Side-chain swaps in an antibody Fv against an Ectothiorhodospira oxidoreductase

The target is an Ectothiorhodospira oxidoreductase with this sequence: MRDDESLPPDGSLLFGYERFVANALFYSQRPGGLGVILQPEDSLEPILPWLGRLNLIGLHFPRVADGRHYSTARLLRTRHGYQGELRATGEVYRDQLDFMRRVGFNAFQLPESEDPQAVLNGVRSPRAYPDLQYDLLRTA

The starting Fv is: VH: QVQLVQSGAEVKKPGASVKVSCKAFGYTFTSYLIHWVRQAPGQGLEWVGWIIMEMNLIRYAQKFQGRVTMTRDTSISTAYMELSRLRSDDTAVYYCARNDFQTRVNEIDYWGQGTMVTVSS VL: DIQMTQSPSSVSASVGDRVTIACQASQSISSGLNWYQQRPGKAPQLLIYKASTLQSGVPSRFSGSGSGTDFTLTINSLQPEDFATYYCQQGLSDYSTFGGGTKLEIK

All structures and changes in binding described here are computer predictions, not laboratory measurements.

1. What happens when H:L57K in CDR-H2 is combined with L:G91S in CDR-L3? (H: and L: mark the heavy and light chains, target residues have no prefix, and each chain is numbered sequentially.) The modelled interaction gets stronger, and both swaps are kept. Lysine preserves leucine's contacts with V64 and D95, gives up Q96 and forms a salt bridge with D95. Serine grazes R63, where glycine had no steady contact. Since the swaps arrive together, neither can take the credit.

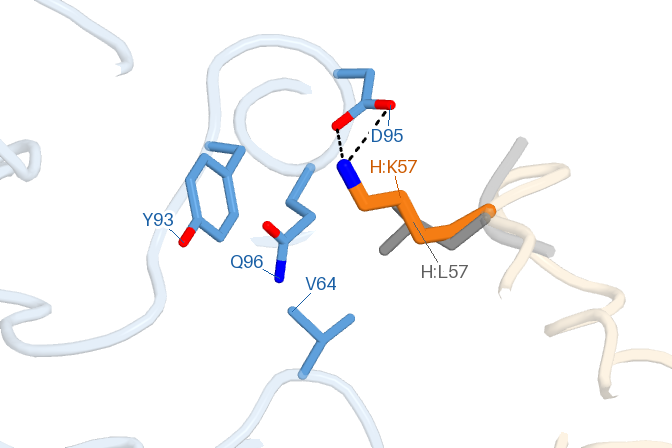
H:L57K beside V64, Y93, D95 and Q96, with the old side chain gray, the new one orange and target residues blue. Each close-up shows one of several predicted models, with close polar atoms joined by dashes; only those that persist from model to model count as bonds in the text.

2. How does a mutant with H:F101I and H:Q102L in CDR-H3 fare? It is expected to reduce affinity sharply and is dropped. H:F101 lies against A65, G67 and Y70, sharing a backbone hydrogen bond with G67, while H:Q102 touches Y70 and hydrogen-bonds to S71 and R74. The mutant cannot be placed reliably, so the lost ring and the lost amide both remain possible causes.

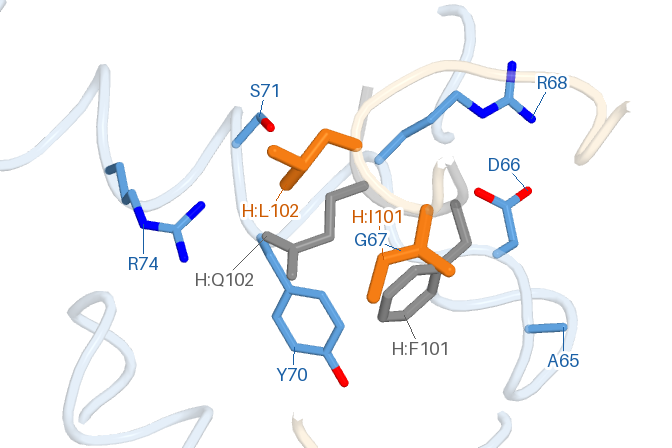
H:F101I and H:Q102L overlaid on the earlier design's pose, near A65, G67, Y70, S71 and R74.

3. What does H:E54L in CDR-H2 do alone? It is computed to be unfavorable, so glutamate stays. Both side chains rest against F99, but leucine cannot keep the salt bridge to R102. A long acidic side chain apparently suits this spot beside an arginine better than a purely hydrophobic one.

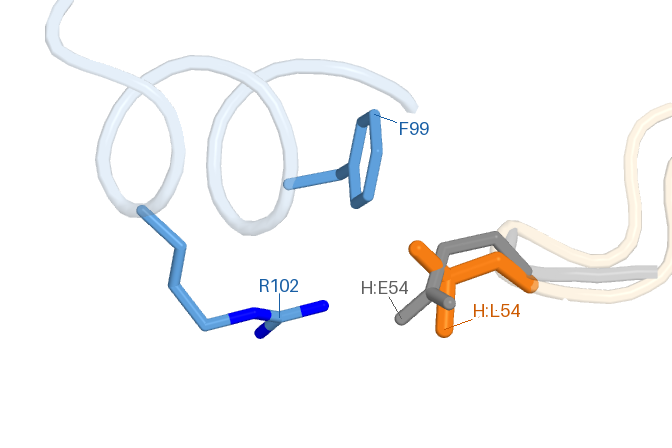
H:E54L with the target's F99 and R102.

4. What follows from pairing H:L33V in CDR-H1 with L:D94K in CDR-L3? The pair is predicted to be very harmful and is discarded. In the best design so far, H:L33 touches A65, and L:D94 sits against R63 and V64 while hydrogen-bonding to the backbone of V64 and A65. Valine has less reach, and lysine cannot accept hydrogen bonds as aspartate does. Either could matter, but the mutant's placement is too uncertain to tell.

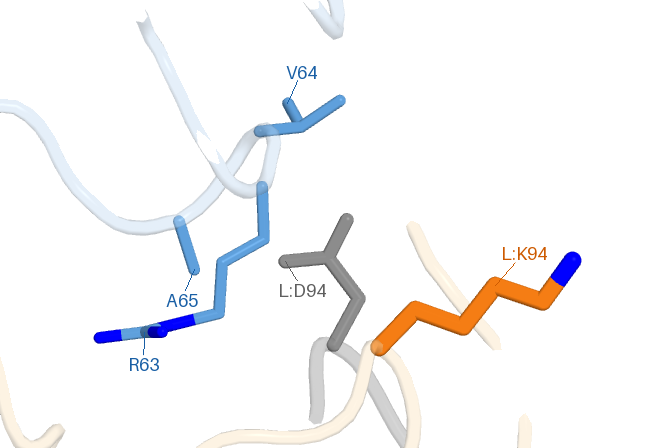
L:D94K superimposed on the earlier design's pose, beside R63, V64 and A65.

5. How do H:Q102F and H:R104E in CDR-H3 affect binding? They are expected to enhance affinity, and both join the best design so far. Phenylalanine keeps the Y70 contact and the backbone hydrogen bond to S71, trading the bond to R74 for contact with F99. H:R104 only brushes R68, and its replacement has no steady partner. Aromatic packing, less repulsion from R68, or both may outweigh the loss of H:M55's contact with Q96 and L:L92's hydrogen bond to R63.

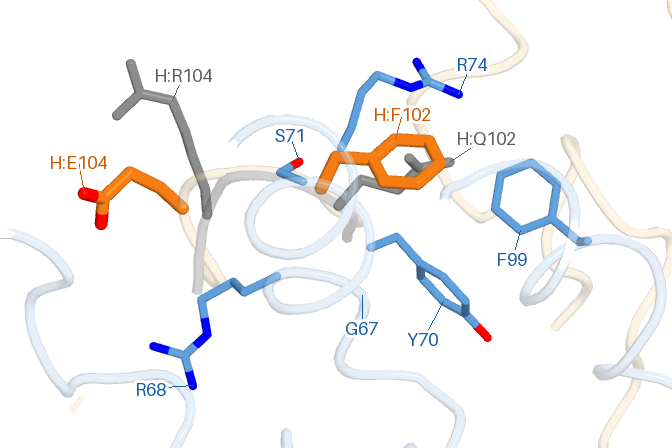
H:Q102F and H:R104E among R68, Y70, S71, R74 and F99.

6. What is the effect of adding a hydroxyl through H:F101Y? The modelled interaction gets much weaker, and phenylalanine is retained. Tyrosine keeps the contacts with A65, G67 and Y70 and even adds a hydrogen bond to the V64 backbone, so the contacts do not explain the result. Burying a polar group here may cost more than the new bond repays.

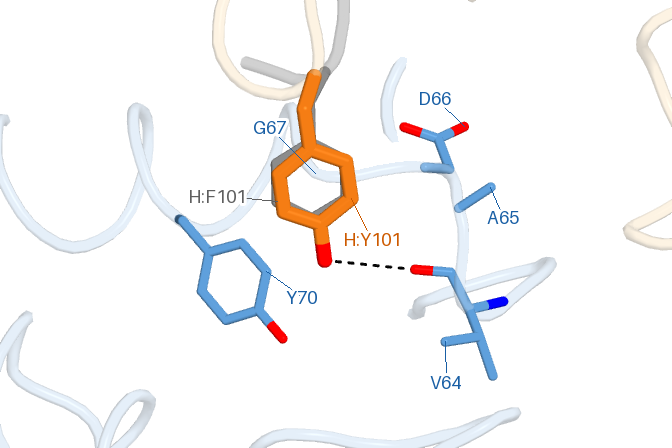
H:F101Y with V64, A65, D66, G67 and Y70.

7. What about H:F101I without an accompanying swap? It is computed to be highly unfavorable and is rejected. No dependable binding geometry emerges in place of phenylalanine's fit against A65, G67 and Y70. Hydrophobicity alone seems insufficient, perhaps because a flat ring can lie along the backbone at G67 in a way that branched isoleucine cannot.

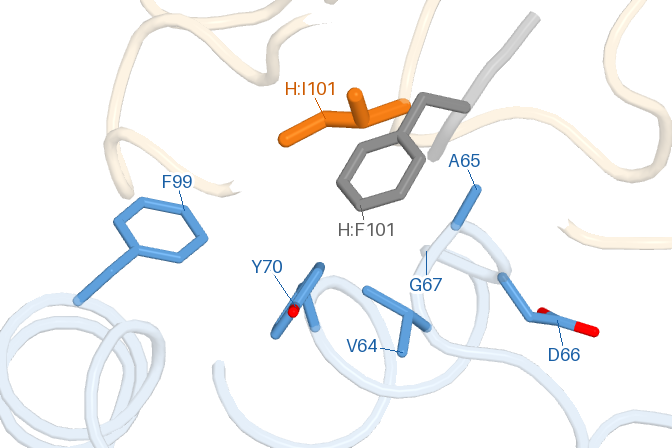
H:F101I near V64, A65, G67, Y70 and F99.

8. How does the design respond to H:E54F together with H:F102Q? Predicted affinity falls steeply, and neither swap is kept. Both original residues touch F99, and H:F102 also meets Y70, but the mutant has no trustworthy pose to compare. A ring at H:54 apparently cannot stand in for one at H:102, although the two effects are not separated.

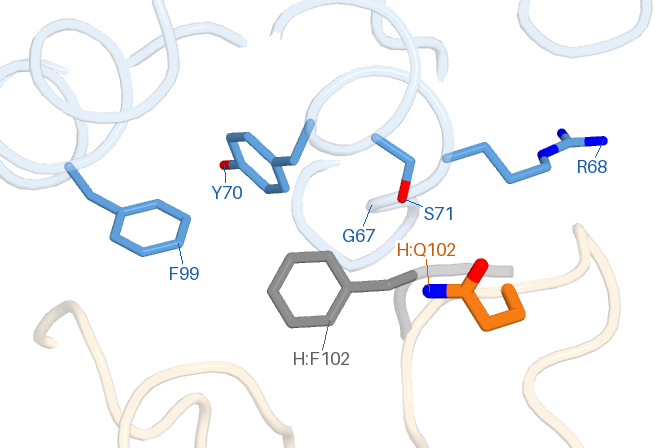
H:F102Q beside G67, R68, Y70, S71 and F99.

9. What comes of introducing two tyrosines, H:E54Y in CDR-H2 and H:V105Y in CDR-H3? The combination is predicted to be harmful and is set aside. H:Y54 reaches Y70 as well as F99, but H:F102 loses both of those contacts and its bond to S71. H:Y105 also gives up valine's contact with R68. The rings at H:54 and H:102 may be competing for one surface.

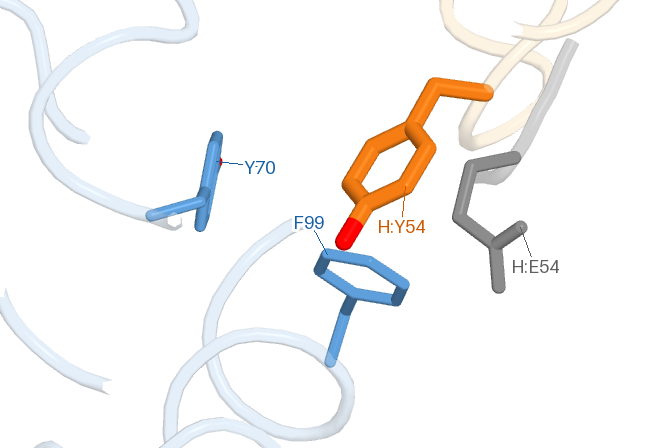
H:E54Y with the target's Y70 and F99.

10. How does H:F101S perform alongside L:D94M? The modelled interaction gets far weaker, leaving the best design so far unchanged. Serine removes the ring that covers A65, G67 and Y70, and methionine removes the carboxylate that bonds to the backbone of V64 and A65. Any relief from separating like charges at L:D94 and E91 seems inadequate, though the mutant's contacts cannot be established.

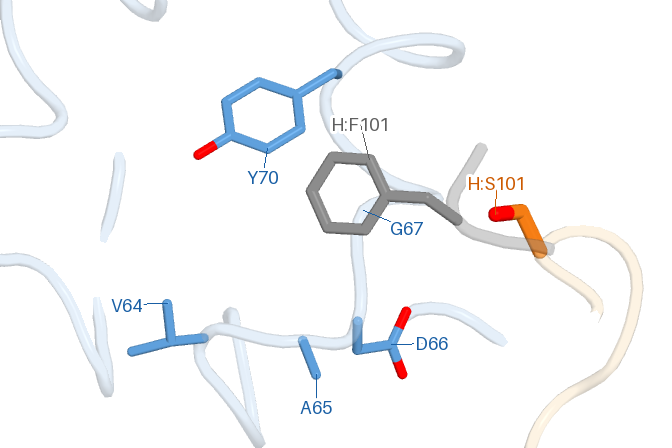
H:F101S laid over the earlier design's pose, near V64, A65, G67 and Y70.

11. What does H:I52T in CDR-H2 change? It is expected to reduce affinity greatly, so isoleucine stays. H:I52 nestles against V64, whereas the threonine mutant finds no convincing position on the target. Threonine is similarly branched but smaller and polar, which suggests that V64 needs a well-filled hydrophobic surround.

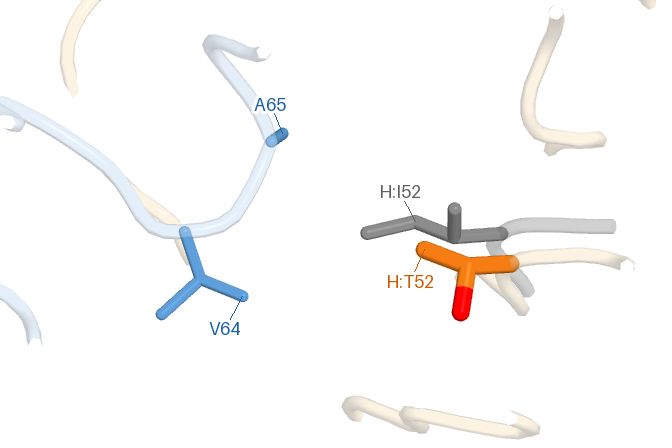
H:I52T overlaid on the earlier design's pose, beside V64 and A65.

12. What if H:V105Y is paired with H:E54D? This mutant is computed to be strongly unfavorable and is dropped. Aspartate still touches F99, but H:105 loses R68 and the pose shifts, parting H:L33 from A65 and H:F102 from Y70 and S71. Mutant 9 shares H:V105Y and suffers less, so negative charge alone seems insufficient at H:54, and reach may matter too.

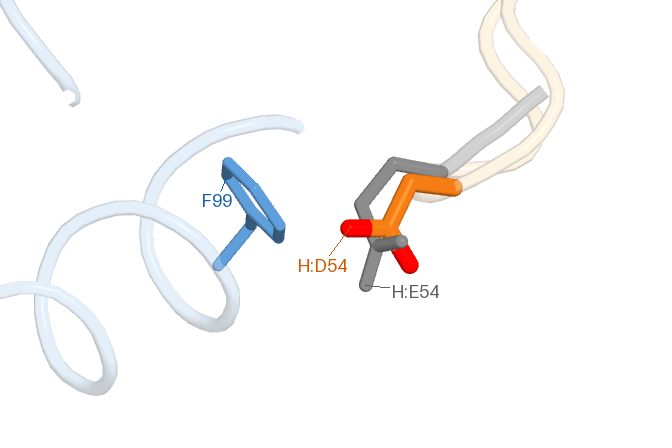
H:E54D next to the target's F99.

13. Where do H:F102T and H:E107Y, both in CDR-H3, take the design? They are predicted to be severely harmful and are not carried forward. Threonine merely skims G67 and R68, abandoning Y70, S71 and F99, while tyrosine forfeits the salt bridge from H:E107 to R63. H:L33 and H:I52 also lose A65 and V64. New backbone hydrogen bonds to R63 appear not to compensate, and either swap could be responsible.

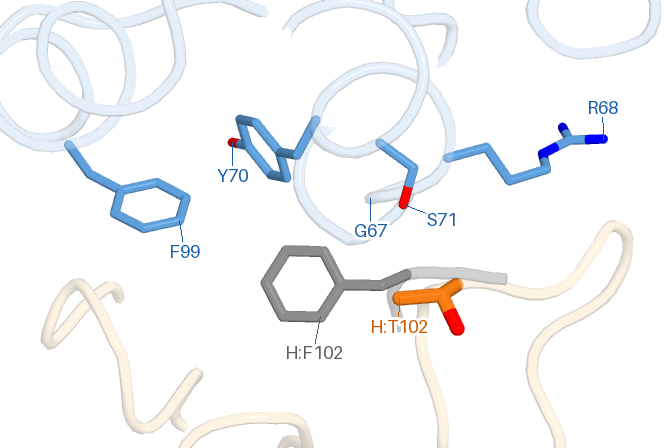
H:F102T among G67, R68, Y70, S71 and F99.

14. What happens when H:K57L restores the starting residue in CDR-H2? The swap is predicted to be helpful and enters the best design so far. Leucine still contacts V64 and D95, H:R59 takes over the salt bridge to D95, and H:M55 regains Q96. Lysine's charge thus looks dispensable, hinting that the gain in mutant 1 comes from L:G91S, although the surrounding sequence differs.

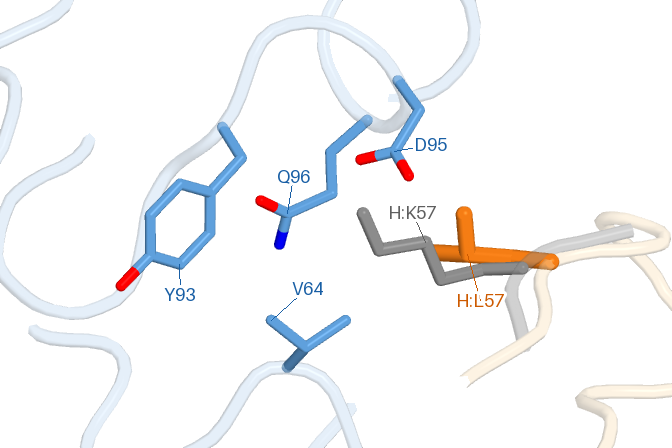
H:K57L with V64, Y93, D95 and Q96.

15. What results from H:F102Y in CDR-H3 plus L:L92Y in CDR-L3? The modelled interaction gets stronger, and both swaps are adopted. H:Y102 keeps Y70 and gains G67, but loses F99 and the bond to S71, while H:F101 loses a backbone hydrogen bond with R68. L:Y92, like leucine, only grazes P62 and R63. These contacts neither explain the gain nor show which swap supplies it.

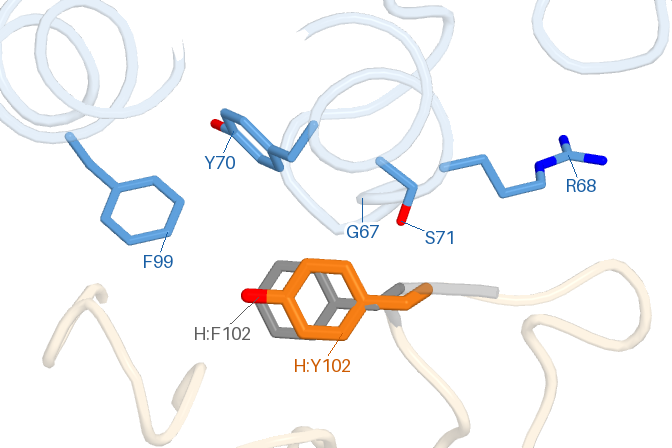
H:F102Y near G67, R68, Y70, S71 and F99.

Mutant 15 is the best design overall and is predicted to bind far more strongly than the start, from which it differs by H:Q102Y, H:R104E, L:G91S and L:L92Y.

Its sequence is: VH: QVQLVQSGAEVKKPGASVKVSCKAFGYTFTSYLIHWVRQAPGQGLEWVGWIIMEMNLIRYAQKFQGRVTMTRDTSISTAYMELSRLRSDDTAVYYCARNDFYTEVNEIDYWGQGTMVTVSS VL: DIQMTQSPSSVSASVGDRVTIACQASQSISSGLNWYQQRPGKAPQLLIYKASTLQSGVPSRFSGSGSGTDFTLTINSLQPEDFATYYCQQSYSDYSTFGGGTKLEIK

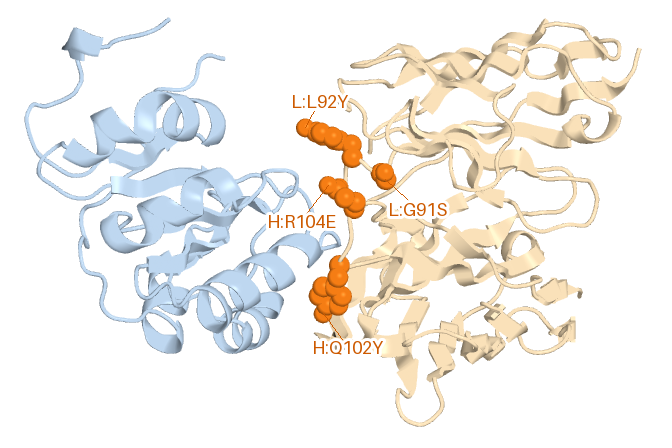
The whole final complex, with the target pale blue, the binder pale orange and the side chains that differ from the start as orange spheres.

The predictions favor a binder that grips the target's R63 to D66 loop and the helical surfaces around Y70 and F99. Hydrophobic side chains at H:L33, H:W50, H:I52 and H:L57 enclose V64 and A65, whose backbone bonds to the acidic L:D94. H:101 calls for phenylalanine against A65, G67 and Y70, and the leading designs put another aromatic ring at H:102, beside Y70. H:M55 spans Y70, Q96 and F99, glutamate remains the preferred residue at H:54, and the basic H:R59 pairs with D95. The small polar residues H:N106 and L:S91 hydrogen-bond to R63, the latter through a backbone bond.

The clearest things to avoid are tyrosine or isoleucine at H:101, threonine at H:52 and leucine at H:54. On the less direct evidence of paired swaps, the predictions also disfavor removing the ring at H:102, replacing the acids at L:94 or H:107, and enlarging H:V105 to tyrosine.